# Antibody Fv variants against a GyrI-like small molecule binding domain-containing protein

Target, from Eubacteriales: MPTTTYIIRFAHRAPTHSAPYEEQEHTTLAAAWESFRFFAEPDSAEVYSQIELVEYRYAEDTERMIARMEFSF

Starting Fv, numbered sequentially along each chain: VH: QVQLLQGGAGLLKPSETLSLTCAVYGGSVSSARWSWIRQPPGKGLEWIGEISPRGRSYYNPSLESRISISVDTSKNQVFLRVRFVTAADTAVYFCSGGYVDPSTDTVYNIWGQGTMVTVSS VL: DIVMTQSPLSLPVTPGEPASISCRSSQSLQNEFGVNLIVWYLQKPGQAPHLLIYLASIRLSGVPGRFSGSGSGTDFTLKISRVEVEDVGVYYCMQTFQHPDTFGQGTKLEIK

This is the structural model for those sequences.
């Protein structure tokens, strides 16, 4: 049975040694996209340098970029 | 489940300010992007604008100088104001938003019931 | 602004027959990673619209399997494999690629 997950990765502007980045998993692209849209706005630049959404396929151990927002401050 | 209930005055004279509310029940106004959409009688849909969870507003350029969208977190409400209305602003106005239920990872798109606004000629 | 053009604008159908609605955009709705930023709504008579299809092809929870969305770039299609009486209403595509979000003109689906 193919299993696919969608991962939102949050890169912190000032990463800590205990949490250099954050991840959030979703089972569907629709949920992942809506959650990505929630975070991918200019005010997130205060905390994050980048937010990306990837599709991960377990069987192939591969991932594909779906969306990325970089905050150039 | 989250539900939206609209309120506000529906009959206006030209040049008055349209003020509409969208009350959020069963969820937080801070948990979604909220949009306002309007529909003139017998016509299609027009996106008016939206407000982000952190309160940043985005407006249709065709209306930008006359509109404001805001949230009141203490009342759990979204607001639309349209200044200097004309007959062209006569329409049904809807608020809408989407959210993810974290327990089921399910996307919901929800709409208010609509508010008919008539601007006298 | 991105212009969304639907065809047909009026679509009379006999129950049980298929239906197909086209939406064409004035520019690509595909992001740099191949995701198409377009949704489909149905507005039943006297109701607010409700979302059927997300990201061109994803059916939302509770949407019957007879609905499907396809297409990429500038050409998109909503199909109903077998129309039922409850499917009557006006179908709208809407692009979410850039602000202002813009709708197609609507396609009114009616029973013959």

All structures and binding outcomes here were predicted by computation, and none was measured.

## Variant 1: heavy S31F and heavy R54K

Heavy S31 in CDR-H1 grazed target F38, while heavy R54 in CDR-H2 lay against target E41 and D43. The double mutant ranked higher and became the parent sequence.

Heavy K54 added a salt bridge to target D43, packing against F38, and hydrogen bonds to S44 and the F38 backbone. Heavy F31 made no lasting contact, but heavy E50 now paired with target R37. This variant alone could not separate the two mutations.

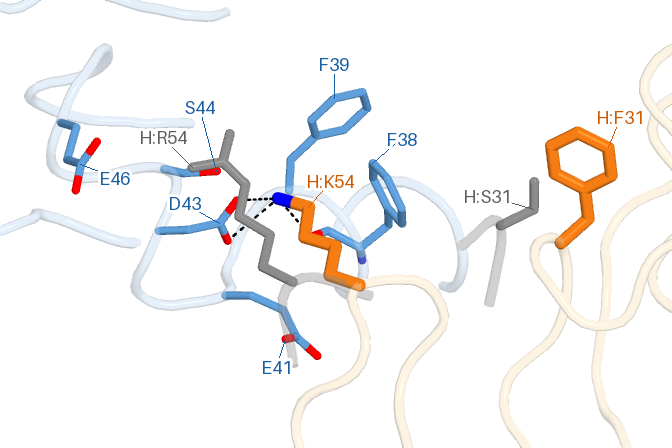
Heavy R54K and S31F near target F38, E41, D43 and S44, with old side chains in gray, new ones in orange and target residues in blue. These views use one predicted model apiece and draw its polar contacts as dashes; the text follows the consensus of the predictions, so the two can differ.

## Variant 2: heavy K54R

Heavy K54 contacted target F38, E41, D43 and S44. Restoring arginine was predicted to stabilize the complex, and the change was kept.

Heavy R54 retained the lysine's packing and hydrogen bonds, heavy R56 took over the salt bridge to target D43, and heavy Y58 hydrogen-bonded to target E41. The broader guanidinium group may have suited this polar patch better. Only heavy S31F now differed from the start, so it accounted for the net gain, presumably indirectly.

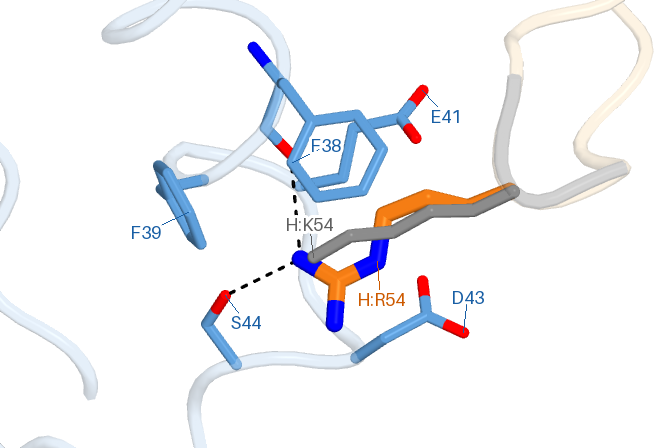
Heavy K54R beside target F38, E41, D43 and S44.

## Variant 3: heavy F31S and heavy Y58H

Heavy F31 had no persistent target contact, and heavy Y58 in CDR-H2 hydrogen-bonded to target E41. Predicted binding was much weaker, so both mutations were dropped.

Heavy H58 no longer reached target E41, heavy S31 only brushed target F38, and heavy R54 lost its hold on F38. Undoing the helpful S31F probably contributed, while the histidine's share was unclear.

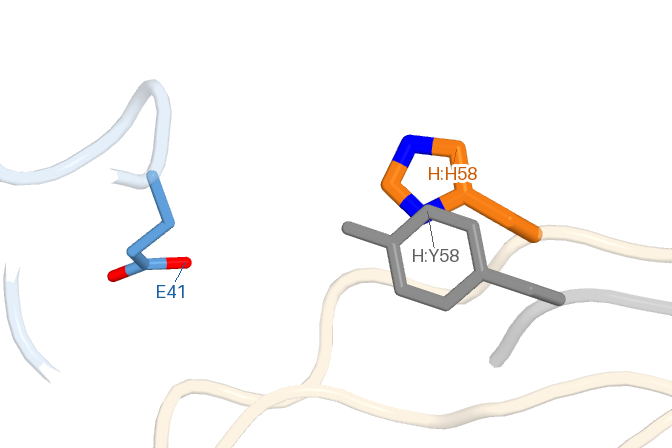
Heavy Y58H near target E41.

## Variant 4: light H99Y

Light H99 in CDR-L3 did not consistently touch the target. With tyrosine there, the modelled interface deteriorated sharply, and the parent sequence stood.

Light Y99 made no lasting contact either, yet heavy R54 stopped packing against target F38 and heavy Y58 lost its bond to target E41. Direct contacts did not explain this, though the larger ring may have disturbed neighbouring loops.

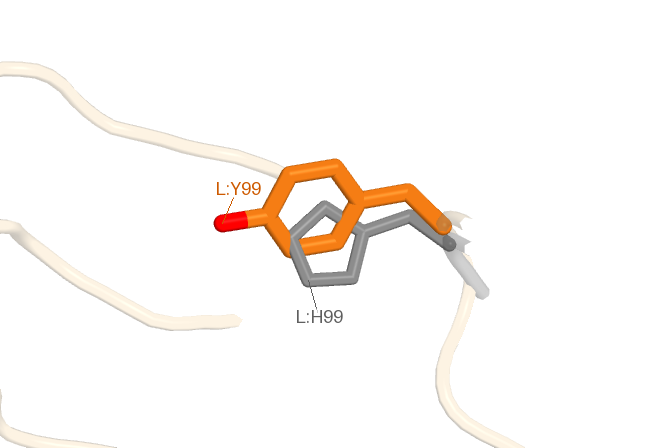
Light H99Y, with no target residue close enough to be drawn.

## Variant 5: light Y54F and light I58N

Framework residue light Y54 rested against target A30, W33 and E34 and hydrogen-bonded to E34. Light I58 in CDR-L2 touched target L29. The variant ranked about level with the parent sequence and was not adopted.

Lacking the hydroxyl, light F54 lost the hydrogen bond but covered target L29, A30 and W33, while light N58 only skimmed L29. The ring's packing along this helix may have mattered more than its hydrogen bond.

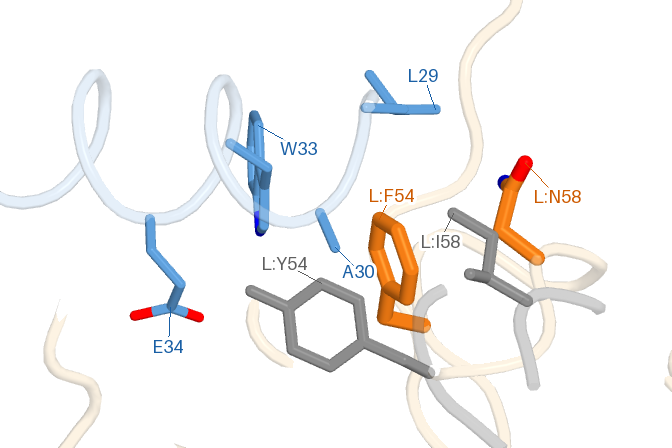
Light Y54F and I58N by target L29, A30, W33 and E34.

## Variant 6: heavy R33G and heavy R56K

Heavy R33 in CDR-H1 lay against target R37 despite their like charges. Heavy R56 in CDR-H2 contacted target E41 and P42 and formed a salt bridge with D43. Together the mutations were predicted to destabilize the complex severely and were discarded.

No reliable binding arrangement emerged, so new contacts could not be assigned. Glycine may have left a gap and loosened the loop, or lysine may have replaced arginine poorly.

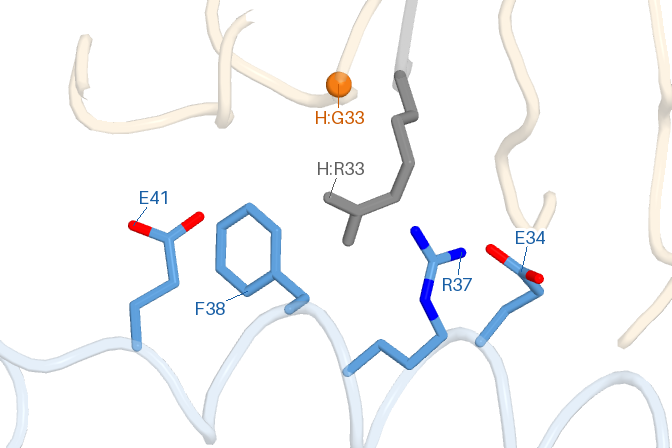
Heavy R33G near target E34, R37, F38 and E41.

## Variant 7: heavy P53N and light L37V

Heavy P53 in CDR-H2 sat against target F38, and light L37 in CDR-L1 against target W33. This pair ranked lower and was set aside.

Both replacements kept those partners, but heavy R54 lost its contacts with target F38 and S44. Proline's rigidity may have positioned the adjacent arginine, although the smaller valine could also have been costly.

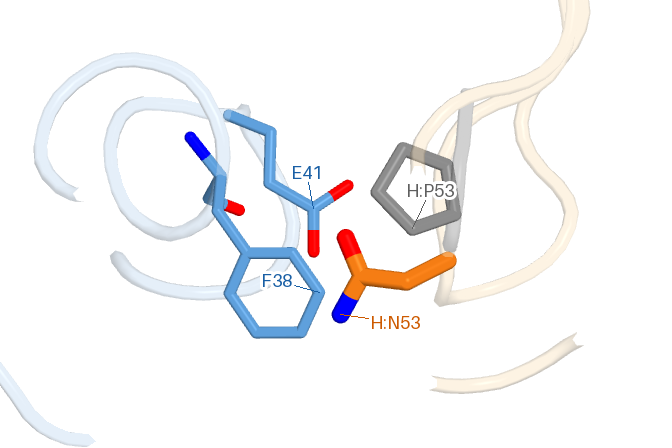
Heavy P53N beside target F38 and E41.

## Variant 8: heavy R56L and heavy Y58I

Heavy R56 spanned target E41, P42 and D43, and heavy Y58 hydrogen-bonded to E41. The variant ranked far below the parent sequence, which was retained.

Heavy L56 touched only target P42, heavy I58 made no stable contact, and heavy R54 let go of target F38 and S44. Aliphatic side chains cannot pair with carboxylates, which probably made this combination a poor match for the acidic patch.

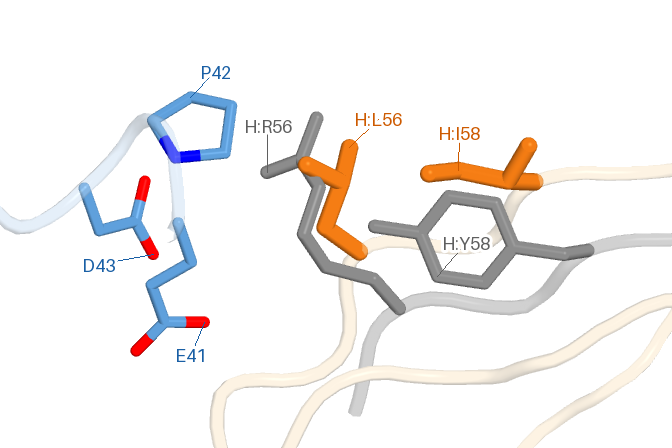
Heavy R56L and Y58I near target E41, P42 and D43.

## Variant 9: heavy R54Y

Heavy R54 packed against target F38, E41 and D43 and hydrogen-bonded to S44 and the F38 backbone. Tyrosine weakened predicted binding and was not carried forward.

Heavy Y54 still lay against target E41 and D43 but made neither hydrogen bond, and heavy S52 lost its bond to E41. The site appeared to prefer a flexible, positively charged donor to a neutral ring.

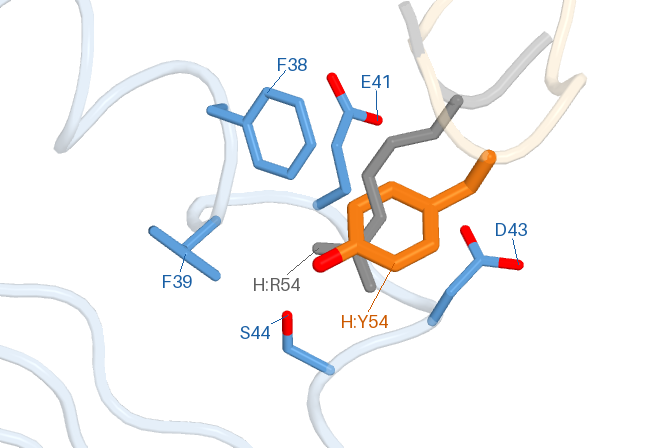
Heavy R54Y among target F38, E41, D43 and S44.

## Variant 10: heavy Y58D and light L55H

Heavy Y58 hydrogen-bonded to target E41, while light L55 in CDR-L2 nestled against target L29 and W33. The variant ranked much lower, leaving the parent sequence in place.

The Fv could not be placed on the target with confidence. Aspartate may have repelled target E41, and histidine may have been too polar for the hydrophobic helix face, but neither mutation was tested alone.

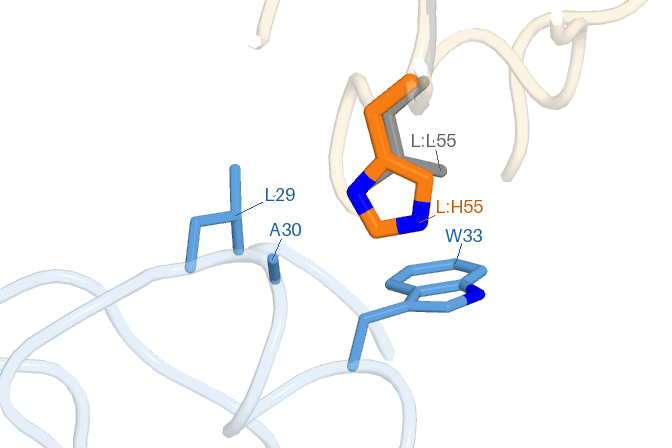
Light L55H near target L29, A30 and W33, with the variant laid onto the earlier design's pose.

## Variant 11: light V35T and light I58L

Light V35 in CDR-L1 bridged target W33 and I66, and light I58 touched target L29. The modelled interface deteriorated markedly, and neither mutation was kept.

Light T35 gained a hydrogen bond to the target I66 backbone but lost W33, while light L58 reached both target L29 and A30. Heavy R54 and Y58 also lost their bonds to target F38 and E41, respectively. A hydroxyl between two hydrophobic side chains was a plausible but unproven cause.

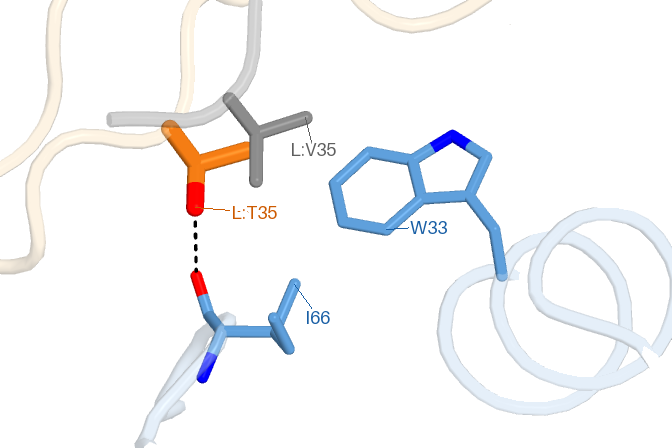
Light V35T beside target W33 and I66.

## Variant 12: light L37F

Light L37 leaned on target W33. Phenylalanine was predicted to destabilize the complex, so leucine stayed.

Light F37 still met target W33, but light V35 lost that contact and light Y54 no longer packed against target E34. The bulkier ring probably crowded its neighbours.

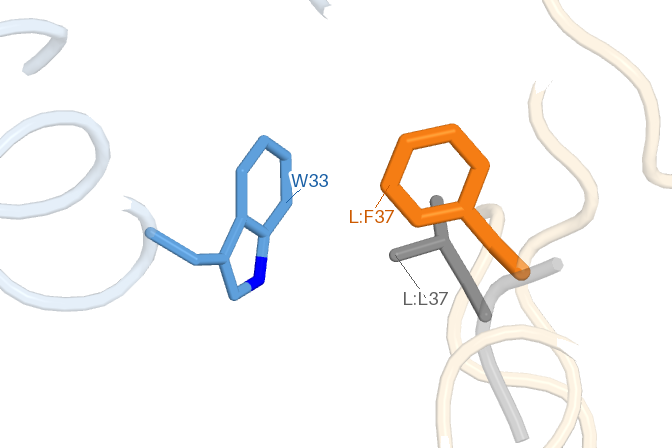
Light L37F against target W33.

## Variant 13: heavy R54K and heavy Y58I

Heavy R54 engaged target F38, E41, D43 and S44, with heavy Y58 also bonded to E41. Predicted binding fell steeply, and the parent sequence was unchanged.

Heavy K54 touched only target D43, and heavy I58 had no regular partner. Lysine had already trailed arginine in variant 2, and isoleucine may have further unsettled CDR-H2.

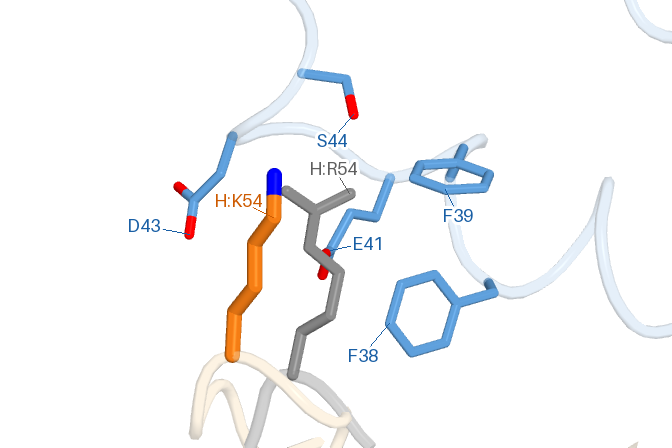
Heavy R54K near target F38, E41, D43 and S44.

## Variant 14: heavy G98L and heavy Y108K

Neither heavy G98 nor heavy Y108, both in CDR-H3, made a sustained target contact. The modelled interface improved, and this variant became the parent sequence.

Heavy L98 packed against target E34, which heavy V100 no longer touched, while heavy K108 stayed out of contact. Light I58 also reached target A30. Leucine may have filled space beside the helix, but an indirect benefit from lysine could not be excluded.

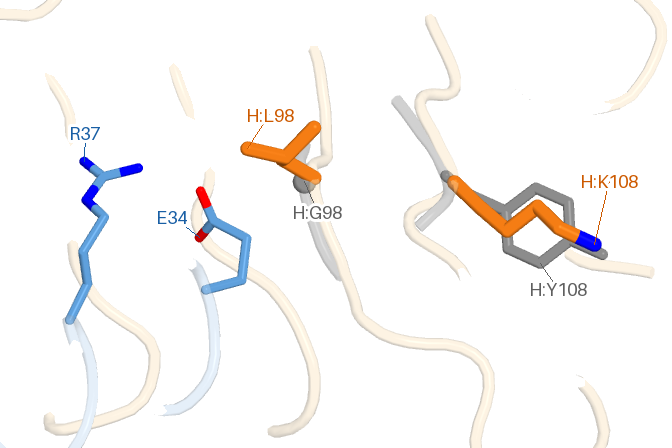
Heavy G98L and Y108K, with target E34 and R37.

## Variant 15: heavy Y58H and light V35I

Heavy Y58 still hydrogen-bonded to target E41, and light V35 touched target W33 and I66. Predicted binding was essentially unchanged, and the mutations were not adopted.

Light I35 preserved both hydrophobic contacts. Heavy H58 lost target E41, and heavy E50 lost its salt bridge to target R37. Unless isoleucine compensated, the tyrosine's hydrogen bond was dispensable here, which pointed toward F31S as the main cost in variant 3.

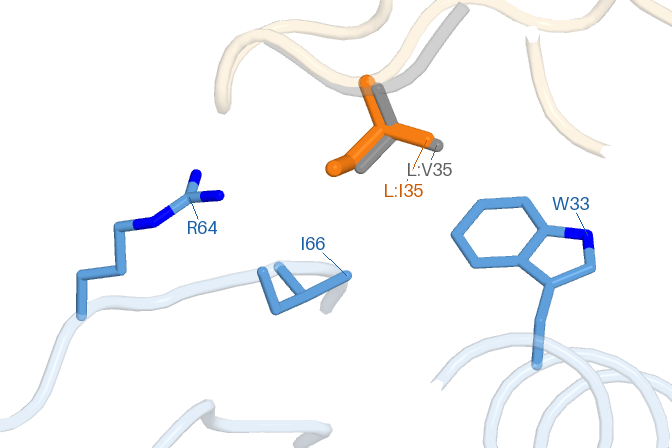
Light V35I near target W33, R64 and I66.

## The final design

Variant 14, carrying heavy S31F, G98L and Y108K, was the best overall. It ranked far higher than the start and had a confidently predicted interface.

Final sequence: VH: QVQLLQGGAGLLKPSETLSLTCAVYGGSVSFARWSWIRQPPGKGLEWIGEISPRGRSYYNPSLESRISISVDTSKNQVFLRVRFVTAADTAVYFCSGLYVDPSTDTVKNIWGQGTMVTVSS VL: DIVMTQSPLSLPVTPGEPASISCRSSQSLQNEFGVNLIVWYLQKPGQAPHLLIYLASIRLSGVPGRFSGSGSGTDFTLKISRVEVEDVGVYYCMQTFQHPDTFGQGTKLEIK

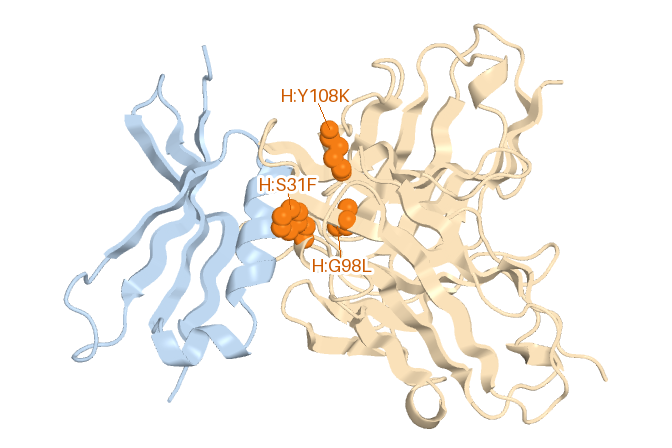
The whole final complex, with the target in pale blue, the binder in pale orange and side chains that differ from the start as orange spheres.

## What this target wants from a binder

Along target F38 and E41 to S44, the predictions favored positive charge and hydrogen-bond donors. Arginine beat lysine and tyrosine at heavy 54, supported by heavy S52, P53, R56 and Y58. Histidine at heavy 58 was tolerated in one pairing, whereas variants with isoleucine or aspartate there ranked much lower.

Around target L29, A30, W33 and I66, they favored closely fitting hydrophobic side chains: valine or isoleucine at light 35, leucine at light 37 and 55, and an aromatic ring at light 54. Light N31 and F33 held the target strand around I66, and heavy D105 bonded to target H26 through T28, though none of these was varied. Heavy R33 and E50 formed salt bridges with target E34 and R37, respectively, and heavy L98, paired with K108, added packing at E34.

The predictions argued against extra bulk at light 37 and, less certainly because the mutations came in pairs, against polar residues at light 35 or 55 and replacing heavy R33, P53 or R56. Positions without steady contacts also mattered: phenylalanine was favored over serine at heavy 31, and histidine over tyrosine at light 99.